A nanobody against a trafficking protein particle subunit

The target was a eukaryotic subunit of the trafficking protein particle complex, which takes part in vesicle transport. Its binding site combined a helical face, bearing Val33, Asp36, Lys37, Tyr40, Arg127 and Glu131, with strands carrying Arg136, Glu138 and Trp140 and loops around Asn115, Arg147 and Tyr166.

Target sequence: MEKINAELFTLTYGSTVRQLLIDNEENVDAVNVQLDKMGYNIGIRLVDEFLAKSSGARCRDFKEAAEMIAKHGLKMFLGVTASVSNWNADNTECSLIMDDNPMVDFVELPEQYSNLSYCNMLCGVFRGALEMVNMRVECWYVRDLLRGDDVFEMRLKLLEVTAESYNDED

Starting nanobody: EVQLVESGGGLVQAGGSLRLSCAASGSDIIAIYKRWYRQAPGKQRELVASILDDGNARYVDSVKGRFTISRDNAENTLYLQMNSLKPEDTAVYYCWDYLPGRRPREYWGQGTQVTVSS

In silico complex, binder last:
């Protein structure tokens, strides 16, 4: 994955969103859910690509995991990094903020798709990856360039730190 | 809005079987992500099994081979078939839905008690 062409990903992603809109008869909520599912399945398989420490051990601290997503996870998919900010008092909720998102450079959403979370697959990716390091989270965009905001702001909310118990070997 | 209602719990002897059900209502979209959790007295709630809308299922080691998760998408109902029950399976069992989107939400049922006597 280290040499994935960002332009190829962006074009393939746009085609995927278009196909999902067709397949779901323009039900935007269903498309948002399907994008999350695609990302979740990817994130489970890529957890060690961006949530592994230099020692090879998986990240187990939410603050550390958020920083690794901002620096490594987003760079893998978009070629950009984000800043981590807007922590709540308990350090269980934060924002990943980026000024630029190549995934949407040539995207304009018609008003009828105003509820489409175009980049929702990335929320799924990081949710799936965080779950493999025993963190159950919610992930969503609170600000979106496609809706006229001045940045992309992805919100991560830690719901639970689970015991090590997932086993997908069968 | 989304409501989850579990049923099928009860008292059973060790080695016995129970089948739990969880009916979901109030959603226009069938949830992709469904799970069973359980919580024994004084312990943290723990994952038991998960299943996606396509039937892809995962289990924690302590129940693998004994429990089977399944779902009926047409009825929006989740099941847990529990065989070879042990006293350590005694807990309140909760179903869980996760609905991603612009405003993701997790939903929990009220729980159903499972008690396994030795």
């Amino acid at each position: 994955m280290e040499k994935i062409n960002a332009e190829l990903f962006t074009l393939t992603y746009g085609s995927t969103v278009r196909q999902l809109l067709i397949d779901n008869e323009e039900n935007v909520d269903a498309v948002n859910v399907q994008l999350d599912k695609m990302g979740y399945n990817i994130g489970i398989r890529l957890v060690d690509e961006f949530l592994a420490k230099s020692s090879g051990a998986r990240c187990r601290d939410f603050k550390e995991a958020a920083e690794m997503i901002a620096k490594h996870g987003l760079k893998m998919f978009l070629g950009v990094t984000a800043s981590v900010s807007n922590w709540n008092a308990d350090n269980t909720e934060c924002s990943l903020i980026m000024d630029d998102n190549p995934m949407v450079d040539f995207v304009e959403l018609p008003e009828q798709y105003s509820n489409l979370s175009y980049c929702n697959m990335l929320c799924g990716v990081f949710r799936g990856a965080l779950e493999m390091v025993n963190m159950r989270v919610e992930c969503w965009y609170v600000r979106d360039l496609l809706r006229g905001d001045d940045v992309f702001e992805m919100r991560l909310k830690l719901l639970e730190v689970t015991a090590e118990s997932y086993n997908d070997e069968d | 809005e989304v409501q989850l209602v579990e049923s099928g719990g009860g008292l059973v002897q060790a080695g016995g079987s129970l089948r739990l059900s969880c009916a979901a209502s109030g959603s226009d979209i069938i949830a992709i992500y469904k799970r069973w959790y359980r919580q024994a007295p004084g312990k943290q709630r723990e994952l038991v099994a998960s299943i996606l809308d396509d039937g892809n299922a995962r289990y924690v080691d302590s129940v693998k081979g004994r429990f089977t998760i399944s779902r009926d998408n047409a009825e929006n109902t989740l099941y847990l078939q529990m065989n070879s029950l042990k006293p350590e399976d005694t807990a309140v069992y909760y179903c869980w839905d996760y609905l991603p989107g612009r405003r993701p939400r997790e939903y929990w049922g009220q729980g159903t008690q499972v008690t396994v006597s030795s």

Numbering ran sequentially along each chain, without an antibody scheme. All structures and changes in binding came from computation, not measurement. Each variant was built on and compared with the template, the best design up to that point.

The edit p.Tyr98Pro replaced a CDR3 tyrosine that lay against the target's Arg127 and Glu138. It was predicted to diminish binding sharply. No reliable binding mode emerged, perhaps because proline removed the aromatic surface and constrained the backbone.

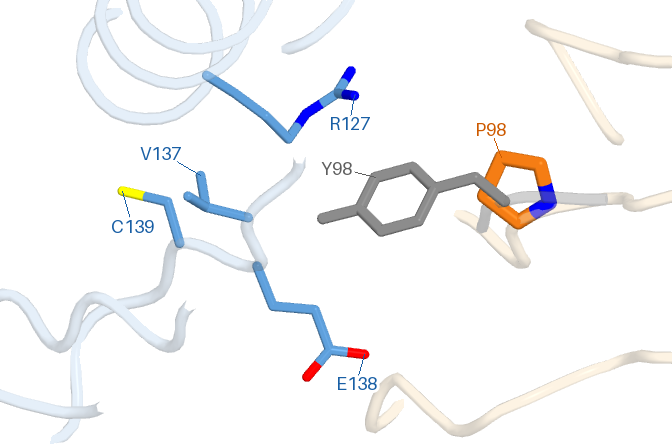
The p.Tyr98Pro variant laid onto the template's pose near target Arg127 and Glu138, with the old side chain gray, the new one orange and target residues blue. Each close-up shows one of several predicted models, with close polar atoms joined by dashes; the text counts only contacts that most of the models share.

In CDR1, p.Tyr33Asp changed a residue that touched the target's Asp36, Lys37, Tyr40 and Arg127 and hydrogen-bonded to all but Tyr40. The variant came out behind in the prediction. Aspartate kept no stable contact, probably being too short and poorly suited to an acidic neighbor. A new salt bridge from binder Arg103 to target Glu138 did not compensate.

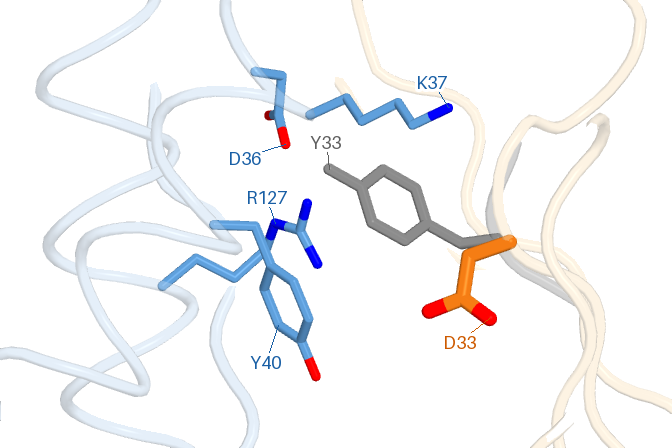
The p.Tyr33Asp edit beside target Asp36, Lys37, Tyr40 and Arg127.

With p.Pro100Tyr, a CDR3 proline resting on the target's Val33 and Asp36 became a large aromatic residue. The prediction put this variant far behind. Its placement was uncertain; tyrosine may have crowded the helix or loosened a loop shaped by proline.

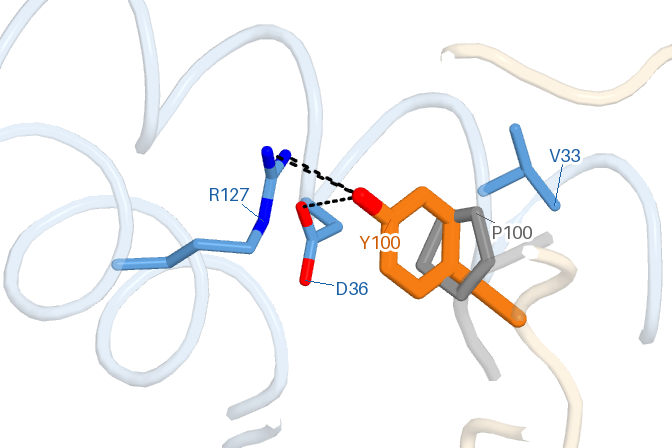
The p.Pro100Tyr edit near target Val33, Asp36 and Arg127.

The edit p.Tyr98Asp put an acid in place of the ring lying on target Arg127 and Glu138. Predicted binding diminished greatly, and no dependable pose was found. Any attraction to the arginine may have been outweighed by lost packing and repulsion from the glutamate.

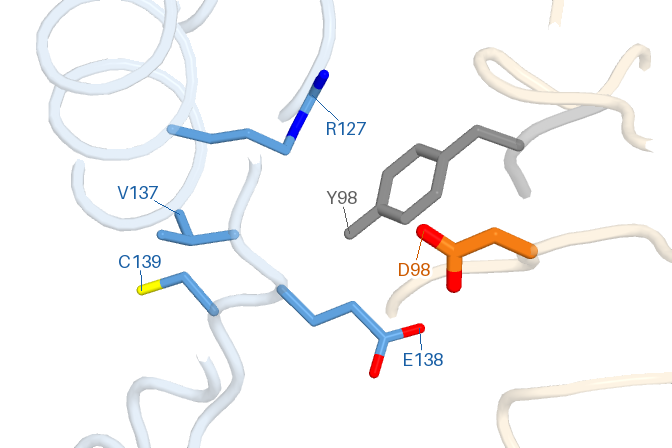
The p.Tyr98Asp edit near target Arg127 and Glu138.

Next, p.Tyr33Leu exchanged the tyrosine bonded to target Asp36, Lys37 and Arg127 for an aliphatic residue. This variant fell far behind in the prediction. It could not be placed with confidence, plausibly because leucine offered no hydrogen bonds to a polar patch.

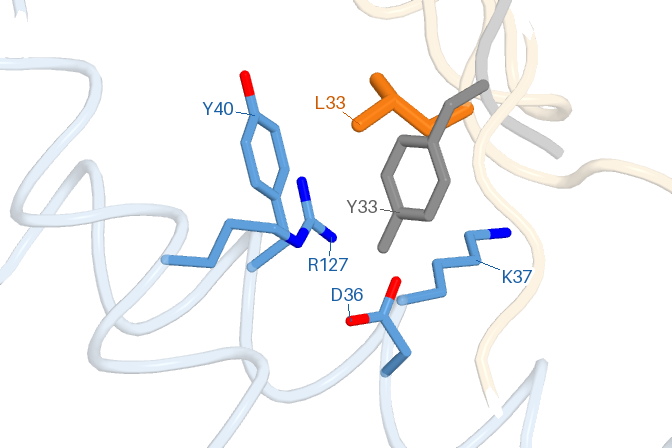
The p.Tyr33Leu edit among target Asp36, Lys37, Tyr40 and Arg127.

The edit p.Tyr98Phe removed only the hydroxyl from the side chain touching target Arg127 and Glu138. A steep drop in binding was predicted, with no settled pose. A ring alone was apparently insufficient, although the tyrosine had shown no hydrogen bond to the target that would explain this.

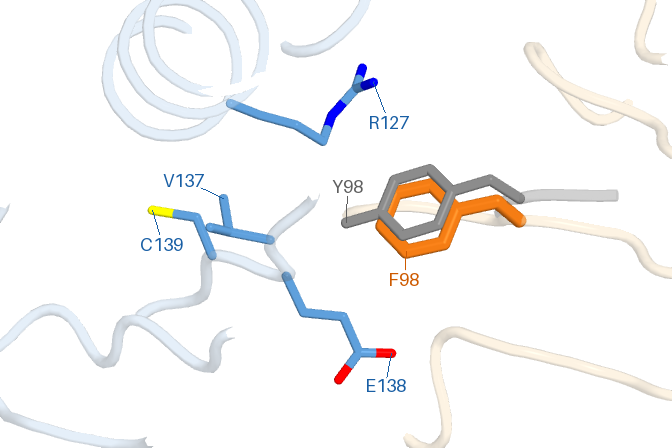
The p.Tyr98Phe edit near target Arg127 and Glu138.

In p.Ile32Asn, a CDR1 isoleucine that leaned on the target's Val33, Gln34 and Lys37 became a small amide. The variant came out far behind in the prediction. Asparagine still touched Val33 and Lys37 but lost Gln34, and the binder's Ser50 and Asp54 lost their bonds to target Tyr166 and Lys37. Less nonpolar surface probably seated the loop less firmly.

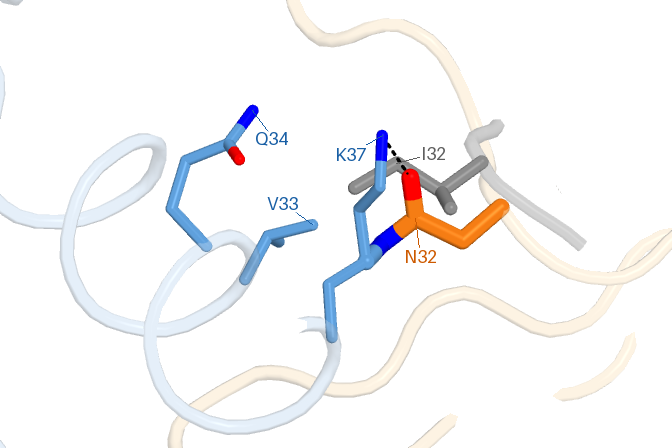
The p.Ile32Asn edit beside target Val33, Gln34 and Lys37.

The edit p.Tyr33Trp enlarged the ring packed among target Asp36, Lys37, Tyr40 and Arg127. It was predicted to diminish binding severely, leaving the binding mode unresolved. The indole may have been too bulky and unable to reproduce the tyrosine's hydrogen bonds.

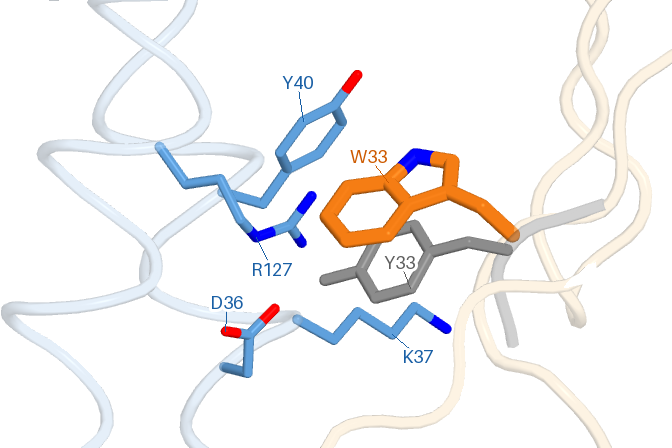
The p.Tyr33Trp variant laid onto the template's pose at target Asp36, Lys37, Tyr40 and Arg127.

With p.Tyr33Asn, a short amide replaced the same tyrosine, the partner of target Asp36 and Arg127. The prediction left the variant well behind, without a trustworthy pose. Asparagine could form hydrogen bonds but probably lacked the necessary reach.

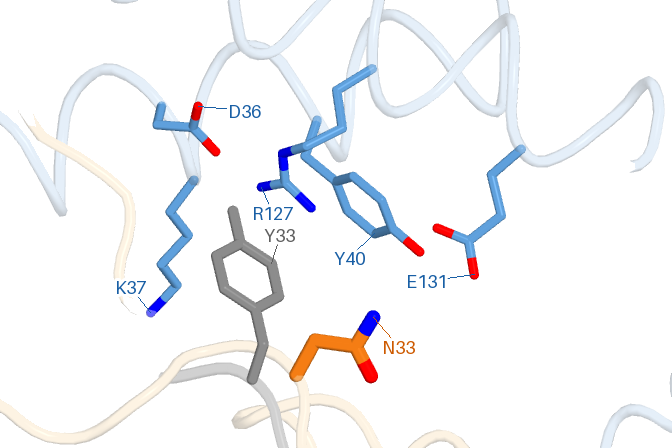
The p.Tyr33Asn edit near target Asp36, Tyr40, Arg127 and Glu131.

The edit p.Ile32Tyr put a phenol in place of the isoleucine touching target Val33, Gln34 and Lys37. It was predicted to boost binding, and the variant became the template. The new tyrosine lay against Val33, Lys37 and Tyr40 and hydrogen-bonded to Asp36 and Arg127. The binder's Tyr33 meanwhile gave up Asp36 and bonded to target Glu131. The gain probably came from one side chain both covering the helix and reaching its charged groups.

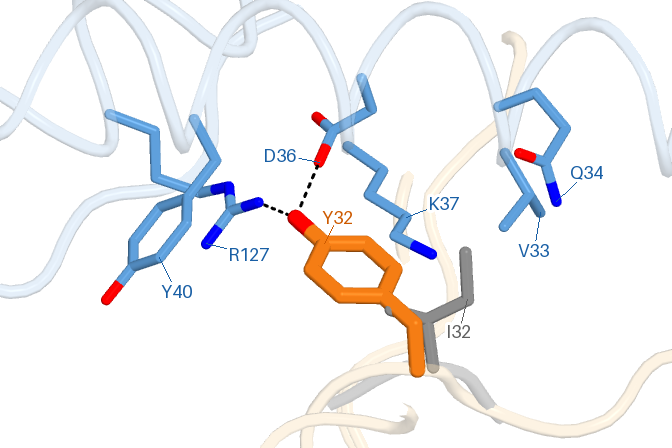
The p.Ile32Tyr edit among target Val33, Asp36, Lys37, Tyr40 and Arg127.

On this template, p.Arg102Leu replaced a CDR3 arginine that hydrogen-bonded to target Asn115 and the Ser114 backbone and touched Ser117 and the like-charged Arg147. Predicted binding diminished markedly. Leucine kept the packing but neither hydrogen bond, and binder Arg58 lost its bonds to target Tyr40 and Glu131. In this setting, the lost polar contacts may have outweighed any relief of repulsion.

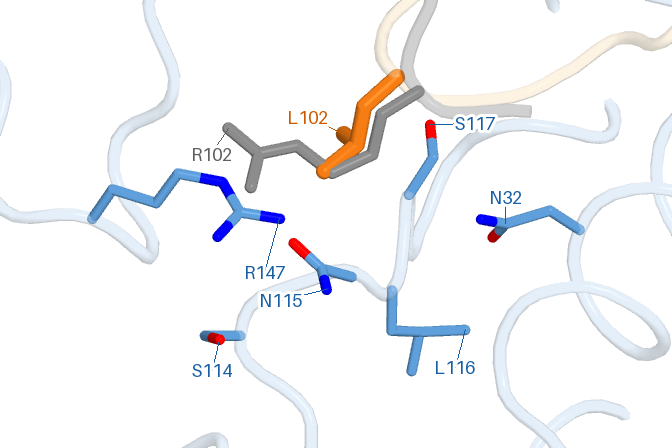
The p.Arg102Leu edit beside target Ser114, Asn115, Ser117 and Arg147.

The edit p.Tyr33Gln changed a tyrosine that now rested on target Tyr40 and Glu131, with a hydrogen bond to the latter. The variant came out ahead in the prediction and became the template, carrying p.Ile32Tyr/p.Tyr33Gln. Glutamine stayed against Tyr40 and hydrogen-bonded to Tyr40, Arg127 and Glu131, although binder Arg58 lost its bonds to Tyr40 and Glu131. A long amide that both donates and accepts hydrogen bonds plausibly suited these mixed charges. Glutamine was tried only beside binder Tyr32, so its benefit may have depended on that neighbor.

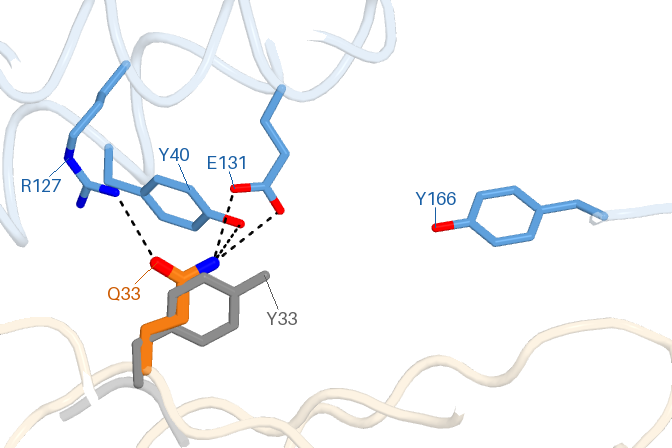
The p.Tyr33Gln edit among target Tyr40, Arg127 and Glu131.

In CDR2, p.Leu52Arg replaced a leucine that lay on target Tyr40. A large loss of binding was predicted. Arginine formed a hydrogen bond to target Asn41 but abandoned the ring, suggesting that the nonpolar contact was worth more than the new polar one.

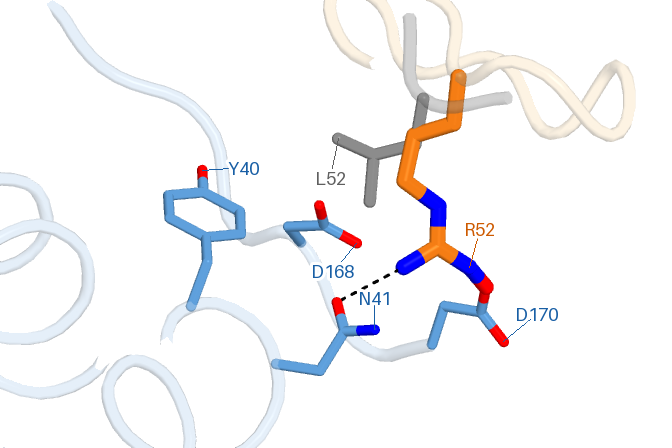
The p.Leu52Arg edit near target Tyr40 and Asn41.

The edit p.Arg102Leu was then made on the Gln33 template, where the arginine bonded to the target's Ser114 backbone and touched Asn115, Ser117 and Arg147. Predicted binding was essentially unchanged, and the template was kept. Leucine retained contact with Asn115 and Ser117, and binder Val60 gained contact with target Glu164. This arginine had no hydrogen bond to Asn115 to lose, which may partly explain why the same edit fared differently on the two templates.

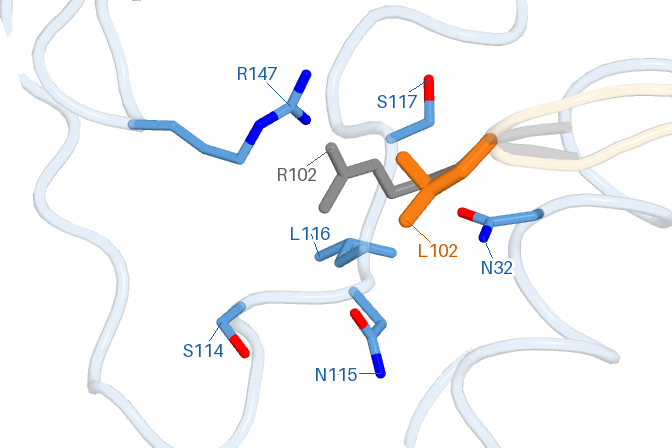
The p.Arg102Leu edit on the Gln33 template, beside target Asn115, Ser117 and Arg147.

With p.Gln33Leu, a nonpolar side chain of similar size replaced the amide bonded to target Tyr40, Arg127 and Glu131. The variant came out behind in the prediction. Leucine still touched Tyr40 but lost all three hydrogen bonds, and binder Leu52 slipped off that ring. As with the earlier leucine here, packing alone seemed inadequate.

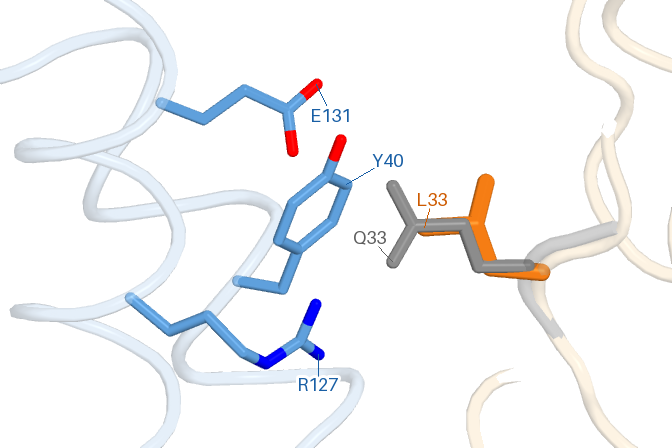
The p.Gln33Leu edit near target Tyr40, Arg127 and Glu131.

The edit p.Arg102Tyr introduced a ring where arginine met the target's Ser114 backbone, Asn115, Ser117 and Arg147. It was predicted to diminish binding greatly. Tyrosine hydrogen-bonded to Arg147 but lost Ser114 and Ser117, while the contacts from binder Gln33 to target Glu131 and binder Trp96 to target Arg136 disappeared. Since leucine was tolerated on this template, the rigid ring, more than the missing charge, may have disturbed the fit.

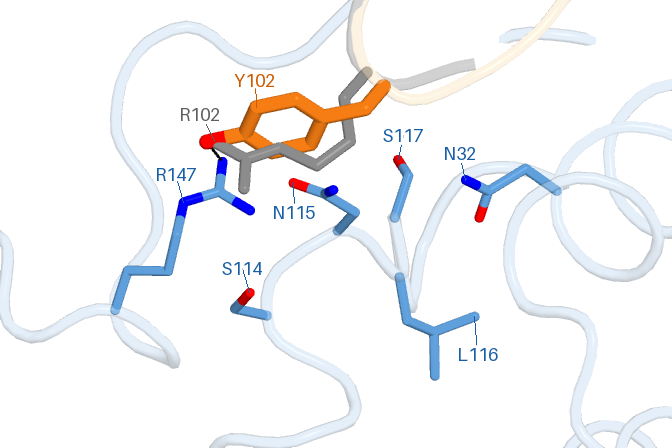
The p.Arg102Tyr edit beside target Ser114, Asn115, Ser117 and Arg147.

The best design overall carried p.Ile32Tyr/p.Tyr33Gln. It came out far ahead of the starting nanobody in the prediction, with a confidently modelled interface.

Final nanobody: EVQLVESGGGLVQAGGSLRLSCAASGSDIIAYQKRWYRQAPGKQRELVASILDDGNARYVDSVKGRFTISRDNAENTLYLQMNSLKPEDTAVYYCWDYLPGRRPREYWGQGTQVTVSS

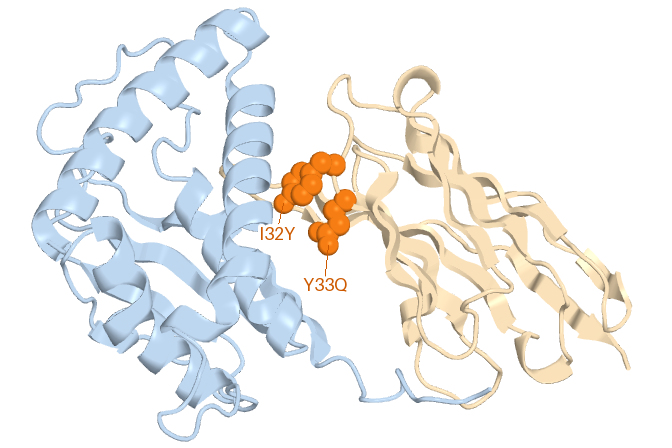
The final complex, with the target pale blue, the binder pale orange and the changed side chains, Tyr32 and Gln33, as orange spheres.

Against this target, the predictions favored a CDR1 that paired packing with hydrogen bonds on the helical face. Binder position 32 did best with tyrosine, covering target Lys37 and Tyr40 while bonding to Asp36 and Arg127. Beside it, position 33 did best with glutamine, linking target Tyr40, Arg127 and Glu131. The predictions also favored keeping the binder's Leu52 on target Tyr40, Tyr98 on Arg127 and Pro100 on Val33 and Asp36. Arginine was the safest choice at binder position 102, with leucine tolerated only alongside Gln33. Salt bridges from binder Arg35, Asp53 and Glu106 to target Glu131, Lys37 and Arg136, respectively, also supported the modelled interface but went untested.

The predictions disfavored asparagine at binder position 32; short, purely nonpolar or oversized side chains at 33; arginine at 52; tyrosine at 100 or 102; and every replacement tried for Tyr98, even phenylalanine.